The target is the HicB-like antitoxin of toxin-antitoxin system domain-containing protein.

Target sequence: MSEYMISINIEHLDEGGYRATSDSIQGLIAQGRTIAETMEIAQDVAKKLIESYFEHGDPLPEQMVPSTRLIKNIRIPVSVTV

Starting antibody Fv, with each chain numbered sequentially: VH: QITLKESGPTLVKPTQTLTLTCTFSGFSLSTDQVDASWIRQPPGKALEWLASIFYNDKKVYNPSLKSRLTVTKDTSKNQVVLTMTNMDPVDTATYYCARESFQKFAYWGQGTLVTVSS VL: DIQMTQSPSSLSTSVGDRVTITCRASQDISSNLAWYQQKPGKAPKLLIYDASSLQSGVASRFSGSGSGTDFTFTISSLQPEDVATYFCQQTLMPPLTFGQGTKLEIK

Predicted starting complex, target first:
């Protein structure tokens, strides 16, 4: 089991919802109704793409290699009922 | 009142390049965020997604056909254009353009049958 | 690529009968599945998205269920106008892929 770090771009769509793409993993497209849902779908899609890269010998994105014990300033979306 | 219409040749010879145009009505490709896709269907067979072009000009291609496909957009004419090189009889199909939303298709053109034959 | 397999390939049944069509994905697609109806000479019509959500303007006799890899499309009481071919599509990721279709006829 290996963990990979990917970077994504999330844009708001005029029709509502969001689309994720990635500069680090080619072919990643994910759409969801919230930023949180879009990130969840993007993770699932990225997992499938990375597993396909292993099967075909394609270049892989950078693996998680911690240079320190601390990863700072990670932003996460939070959905609340208000 | 949203419509899409495919246009282009209905008969193509093997090795030739196919160019199909999708014209939008009821939407403006220059001012609305509209994503578009091309999908084909060989007679009696499953639909096959070919390509998508997003409102911001990002393009996504079916990897099995990527070397043969080009999709472009001309917002001044409200059109999306598909080019497919090196046509073969197995490419005979009805070609549809569609509006894509959440990777699914509620709006389709009527389709155009393209026959590839000597 | 995610492959979509439908069952059965064709079906003949009577007006008023309950119709069930299944679709299996080669990988877990959660609920990212759509169902389409296609009549001869026409473009497909979207009936159901997100596995179970009914598209606006679609009759309530159509329904869908399932998650993961196994999905079911149901017509609760077949009407004469429902004669068509029905397709599933995974909506999770490119390449967007469709089932081979189920041709529905009335006996």
């Amino acid at each position: 089991m290996s963990e990979y770090m990917i970077s994504i771009n999330i844009e708001h769509l005029d029709e509502g919802g969001y689309r994720a793409t990635s500069d680090s993993i080619q072919g990643l497209i994910a759409q969801g109704r919230t930023i949180a849902e879009t990130m969840e779908i993007a993770q699932d899609v990225a997992k499938k793409l990375i597993e396909s890269y292993f099967e075909h010998g394609d270049p892989l994105p950078e693996q998680m290699v911690p240079s320190t014990r601390l990863i700072k300033n990670i932003r996460i979306p939070v959905s609340v009922t208000v | 009142q949203i419509t899409l219409k495919e246009s282009g040749p209905t008969l193509v010879k093997p090795t030739q390049t196919l160019t199909l145009t999708c014209t939008f009505s009821g939407f403006s490709l220059s001012t609305d965020q509209v994503d578009a896709s091309w999908i084909r269907q060989p007679p009696g067979k499953a639909l096959e997604w070919l390509a998508s072009i997003f409102y911001n000009d990002k393009k996504v291609y079916n990897p099995s056909l990527k070397s043969r496909l080009t999709v472009t957009k001309d917002t001044s004419k409200n059109q999306v254009v598909l080019t497919m090189t090196n046509m073969d009889p197995v490419d005979t199909a009805t070609y549809y353009c569609a509006r894509e939303s959440f990777q699914k298709f509620a709006y389709w053109g009527q389709g155009t049958l393209v026959t590839v034959s000597s | 690529d995610i492959q979509m397999t439908q069952s059965p390939s064709s079906l003949s049944t009577s007006v008023g009968d309950r119709v069930t069509i299944t679709c299996r994905a080669s990988q877990d697609i959660s609920s990212n599945l759509a169902w389409y109806q296609q009549k001869p000479g026409k473009a497909p019509k979207l009936l159901i998205y997100d596995a179970s959500s009914l598209q606006s303007g679609v009759a309530s006799r159509f329904s869908g269920s399932g998650s993961g890899t196994d999905f079911t499309f149901t017509i609760s009481s077949l009407q004469p106008e429902d004669v068509a071919t029905y397709f599933c599509q995974q909506t999770l990721m490119p390449p967007l892929t469709f089932g081979q279709g189920t041709k529905l006829e009335i006996k």

All structures and binding outcomes here are computed predictions, and none has been measured.

## Variant 1

Problem: Does heavy-chain Q103N weaken or strengthen the predicted association with the target?

Solution: It weakens it greatly. In CDR-H3, Gln103 only grazes target Ile29 and Gln31, yet shortening it by one methylene leaves the antibody without a reliable pose. Such faint contacts do not explain the loss. The starting design remains the parent.

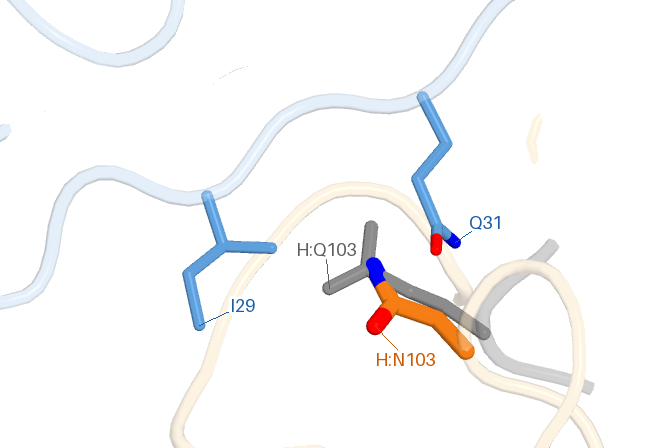
Heavy-chain Q103N beside target Ile29 and Gln31, with the old side chain gray, the new one orange and target residues blue. Only one of the repeated predictions is pictured each time, with dashes for its possible hydrogen bonds; the text goes by what most predictions agree on, which may be fewer bonds.

## Variant 2

Problem: Is heavy-chain K58I+Q103L harmful or helpful?

Solution: Helpful, according to the prediction. In CDR-H2, Lys58 rests against target Thr21 and Ile29, while Ile58 keeps only Thr21. Heavy-chain Leu103, like the glutamine, just brushes target Ile29 and Gln31. Salt bridges from heavy-chain Arg99 to target Glu15 and light-chain Asp50 to target Arg33 disappear. The contacts do not explain the gain, and neither mutation can be credited alone. Both are carried forward.

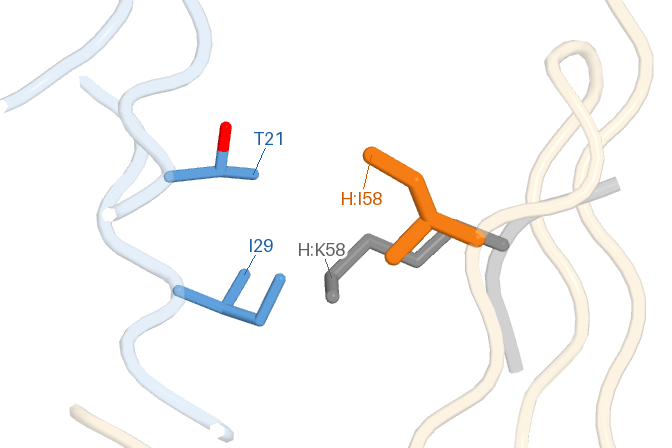
Heavy-chain K58I with target Thr21 and Ile29.

## Variant 3

Problem: Is the heavy-chain F102E variant expected to bind less well than the parent?

Solution: Yes, far less well. The Phe102 ring in CDR-H3 lies against target Glu15, Gln31 and Gly32, whereas the glutamate variant cannot be placed with confidence. It probably suffers from losing the ring and bringing a negative charge near target Glu15. The parent stands.

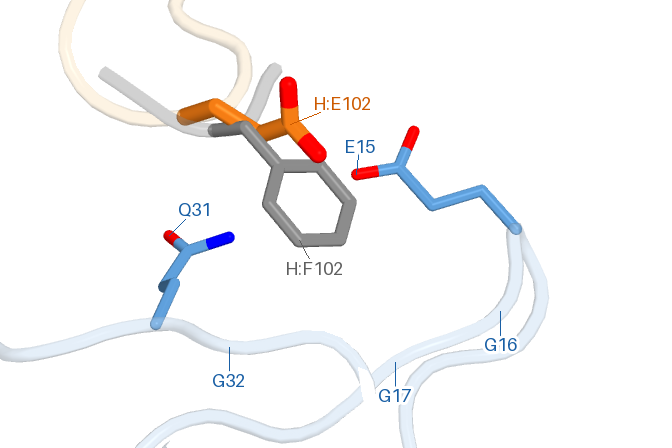
Heavy-chain F102E with target Glu15, Gln31 and Gly32.

## Variant 4

Problem: Is predicted binding gained or reduced with light-chain N32H?

Solution: Gained. Asn32 in CDR-L1 has no consistent contact with the target, but His32 reaches Ile41 on a target helix. The larger ring plausibly covers hydrophobic surface that the short amide cannot. This variant becomes the parent.

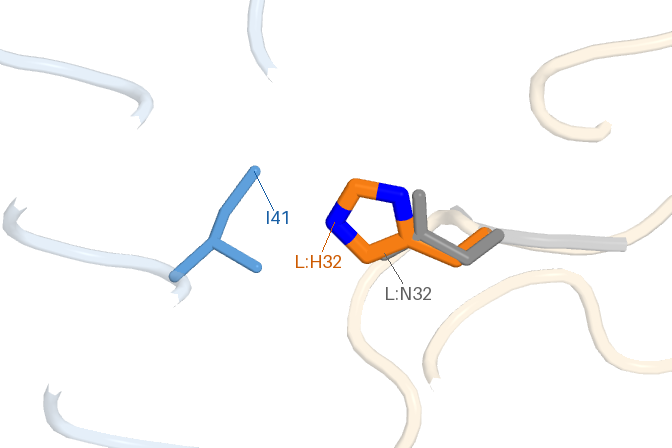
Light-chain N32H with target Ile41.

## Variant 5

Problem: Does heavy-chain F54A leave modelled binding better or worse than the parent's?

Solution: Much worse. Phe54 in CDR-H2 presses against target Arg19 and Ile29, and with alanine no dependable pose emerges. A methyl group presumably cannot fill the space the ring occupies against those side chains. Phenylalanine stays.

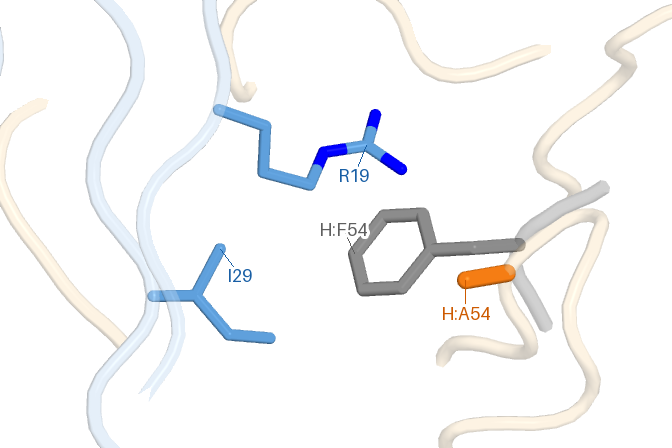
Heavy-chain F54A with target Arg19 and Ile29.

## Variant 6

Problem: Does heavy-chain Q33H+F54Q weaken or strengthen the computed association?

Solution: It weakens it sharply. In the parent, Gln33 of CDR-H1 sits against target Asp14 and hydrogen-bonds to its backbone and side chain, while heavy-chain Phe54 covers target Arg19 and Ile29. The double mutant has no trustworthy pose. Either mutation could be responsible, and neither is kept.

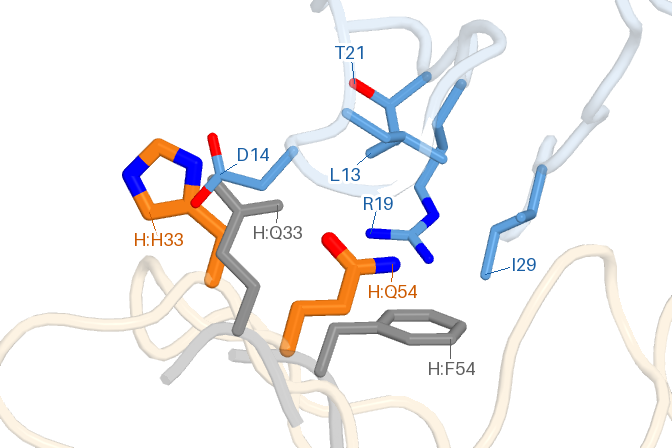
Heavy-chain Q33H+F54Q with target Asp14, Arg19 and Ile29.

## Variant 7

Problem: Is heavy-chain Q33K harmful or helpful to predicted binding?

Solution: Very harmful, apparently. Lys33 still touches target Asp14, but it loses the glutamine's hydrogen bonds and forms no salt bridge in return. An amide can both donate and accept hydrogen bonds, which seems to matter more here than an opposite charge. The parent is unchanged.

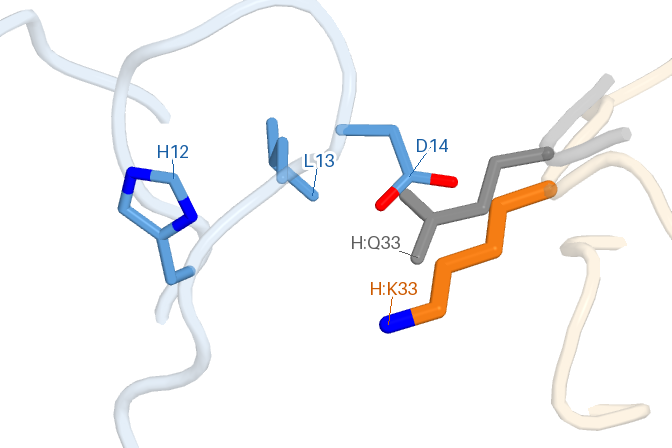
Heavy-chain Q33K with target His12, Leu13 and Asp14.

## Variant 8

Problem: Is the heavy-chain F102W variant predicted to bind less well than the parent?

Solution: No, it is predicted to bind better. Trp102 keeps the phenylalanine's contacts with target Gln31 and Gly32, gives up Glu15, and adds Gly17 and Arg33. Glycines leave the backbone exposed, which may suit the broader, flat indole. Elsewhere, heavy-chain Ile58 regains contact with target Thr21, while light-chain His32 leaves target Ile41. The mutation joins the parent.

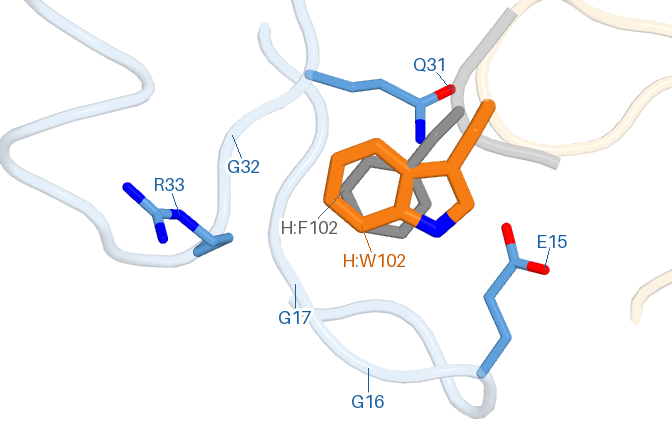
Heavy-chain F102W with target Glu15, Gly17, Gln31, Gly32 and Arg33.

## Variant 9

Problem: Is modelled binding gained or reduced with light-chain L92K?

Solution: Greatly reduced. Leu92 in CDR-L3 nestles against Val45 and Lys48 on the target helix, whereas Lys92 lies against target Asp44 and forms a salt bridge with it. Light-chain Gln27 and Asp28 lose hold of target Lys48, and heavy-chain Asn56 loses its hydrogen bond to target Glu11.

New contacts, including a hydrogen bond from light-chain His32 to target Glu37, do not compensate. Lost hydrophobic packing and a positive charge near target Lys48 are likely costs. Leucine is retained.

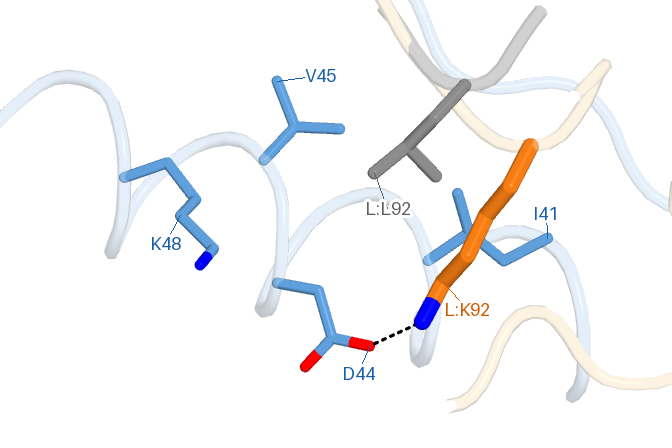
Light-chain L92K with target Asp44, Val45 and Lys48.

## Variant 10

Problem: Does heavy-chain Y55Q leave predicted binding better or worse than the parent's?

Solution: Worse. Tyr55 in CDR-H2 both leans on target Glu11 and hydrogen-bonds to it, while Gln55 merely skims target Glu11, Leu13 and Arg19. The rigid ring probably supplies surface and positions its hydroxyl in a way a flexible amide cannot match. The mutation is dropped.

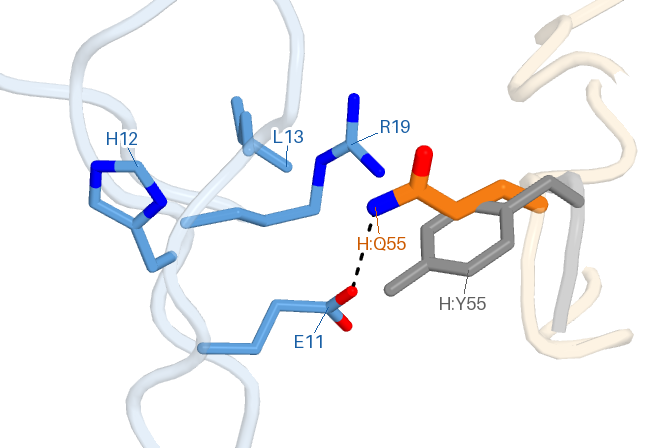
Heavy-chain Y55Q with target Glu11, Leu13 and Arg19.

## Variant 11

Problem: Does light-chain L92R weaken or strengthen the modelled association?

Solution: It weakens it severely. Arg92 trades the leucine's contacts with target Val45 and Lys48 for contact with Ile41 and a salt bridge to Asp44, and the antibody shifts on the target. Light-chain Asp1 now pairs with target Lys48, among other gains, but heavy-chain Gln33 loses its packing and side-chain hydrogen bond with target Asp14, and heavy-chain Tyr55 no longer rests on target Glu11. As with lysine, a salt bridge appears a poor exchange for the leucine's fit. The parent stands.

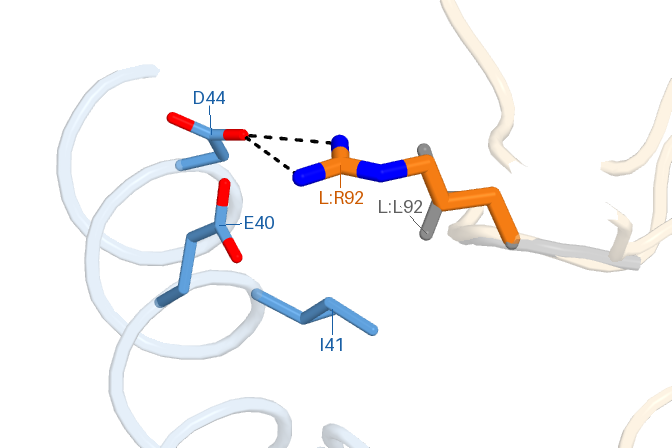
Light-chain L92R with target Glu40, Ile41 and Asp44, the parent overlaid on the new pose.

## Variant 12

Problem: Is heavy-chain F54I harmful or helpful?

Solution: Very harmful, by the prediction. Ile54 scarcely reaches target Arg19 and Ile29, which the phenylalanine covers. Heavy-chain Gln33 picks up target Leu13 but loses a hydrogen bond to Asp14, heavy-chain Asn56 loses its bond to target Glu11, and light-chain Pro94 parts from target Ile29. Hydrophobicity alone seems insufficient without the ring's reach and shape. The mutation is not kept.

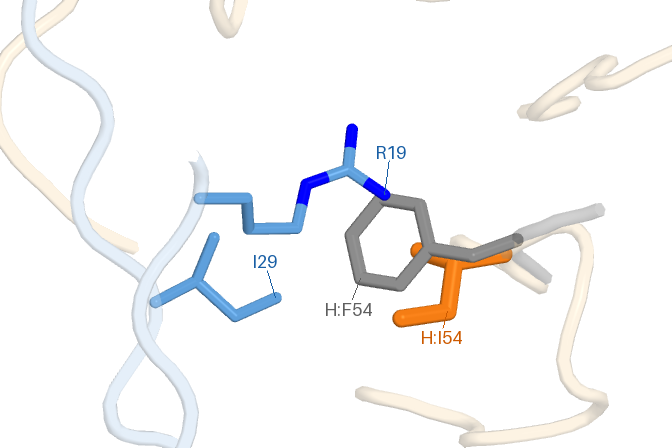
Heavy-chain F54I with target Arg19 and Ile29.

## Variant 13

Problem: Is the heavy-chain Q33W + light-chain M93K variant expected to bind less well than the parent?

Solution: Yes, far less well. The mutations remove the amide that bonds to target Asp14 and put a charge in place of CDR-L3 Met93, which lies against target Val45, Lys48 and Leu49. No convincing pose results. Both changes are plausibly damaging, but their effects cannot be separated, and both are discarded.

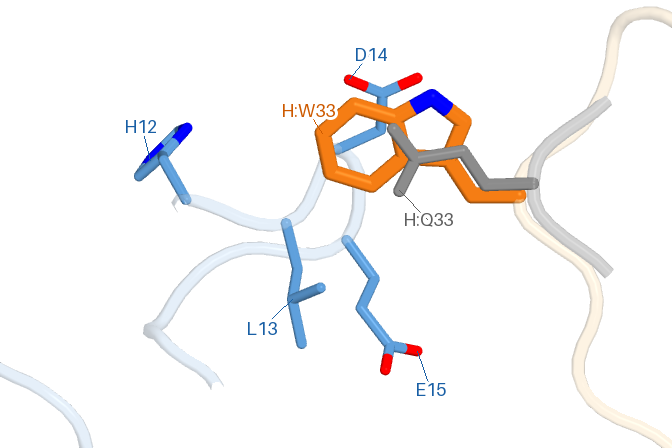
Heavy-chain Q33W with target His12, Leu13, Asp14 and Glu15, the variant overlaid on the parent's pose.

## Variant 14

Problem: Is computed binding gained or reduced with heavy-chain W102H?

Solution: Reduced. His102 hydrogen-bonds to the backbone of target Gly16 but gives up the tryptophan's spread over Gly17, Gln31, Gly32 and Arg33. Light-chain His32 returns to target Ile41, while heavy-chain Ile58 leaves target Thr21. Broad coverage appears to be worth more here than the new hydrogen bond. Tryptophan stays.

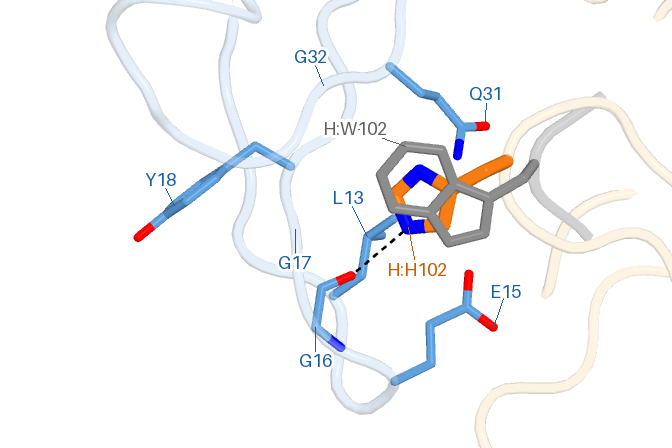
Heavy-chain W102H with target Gly16, Gly17, Gln31 and Gly32.

## Variant 15

Problem: Does heavy-chain Q33Y+I58S leave expected binding better or worse than the parent's?

Solution: Far worse. The variant lacks both the glutamine that bonds to target Asp14 and the isoleucine that meets target Thr21, and its placement is uncertain. The result fits the other replacements of heavy-chain Gln33, although the small, polar serine may also contribute. Neither mutation is carried forward.

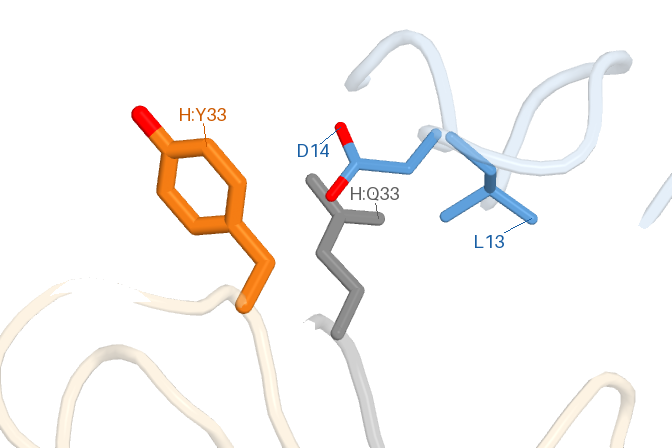
Heavy-chain Q33Y with target Leu13 and Asp14.

## What the predictions favor

The best design combines heavy-chain K58I+F102W+Q103L with light-chain N32H. It is predicted to bind far better than the starting antibody, and its interface is modelled with moderate confidence.

Final sequence: VH: QITLKESGPTLVKPTQTLTLTCTFSGFSLSTDQVDASWIRQPPGKALEWLASIFYNDIKVYNPSLKSRLTVTKDTSKNQVVLTMTNMDPVDTATYYCARESWLKFAYWGQGTLVTVSS VL: DIQMTQSPSSLSTSVGDRVTITCRASQDISSHLAWYQQKPGKAPKLLIYDASSLQSGVASRFSGSGSGTDFTFTISSLQPEDVATYFCQQTLMPPLTFGQGTKLEIK

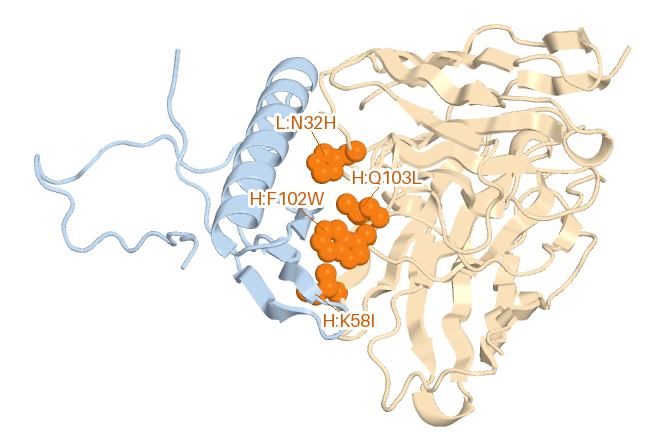
The final complex, with the target pale blue, the antibody pale orange and side chains that differ from the start as orange spheres.

Against the target's strands and loops, the predictions favor heavy-chain aromatics: Phe54 on target Arg19 and Ile29, Tyr55 on target Glu11, and Trp102 across target Gly17 and Gln31 to Arg33. They also favor the amide of heavy-chain Gln33 for hydrogen bonding to target Asp14. The aliphatic heavy-chain Ile58 and Leu103 are supported only as a pair.

On the target's helix, they favor nonpolar light-chain Leu92 against target Val45 and Lys48, probably along with light-chain Met93, which is never mutated alone. Light-chain His32 helps when introduced, though its contact with target Ile41 is absent from the final model.

The changes to avoid, by these predictions, are shrinking or removing those heavy-chain rings, replacing heavy-chain Gln33, putting asparagine at heavy-chain position 103, and placing a positive charge at light-chain position 92, even when it gains a salt bridge.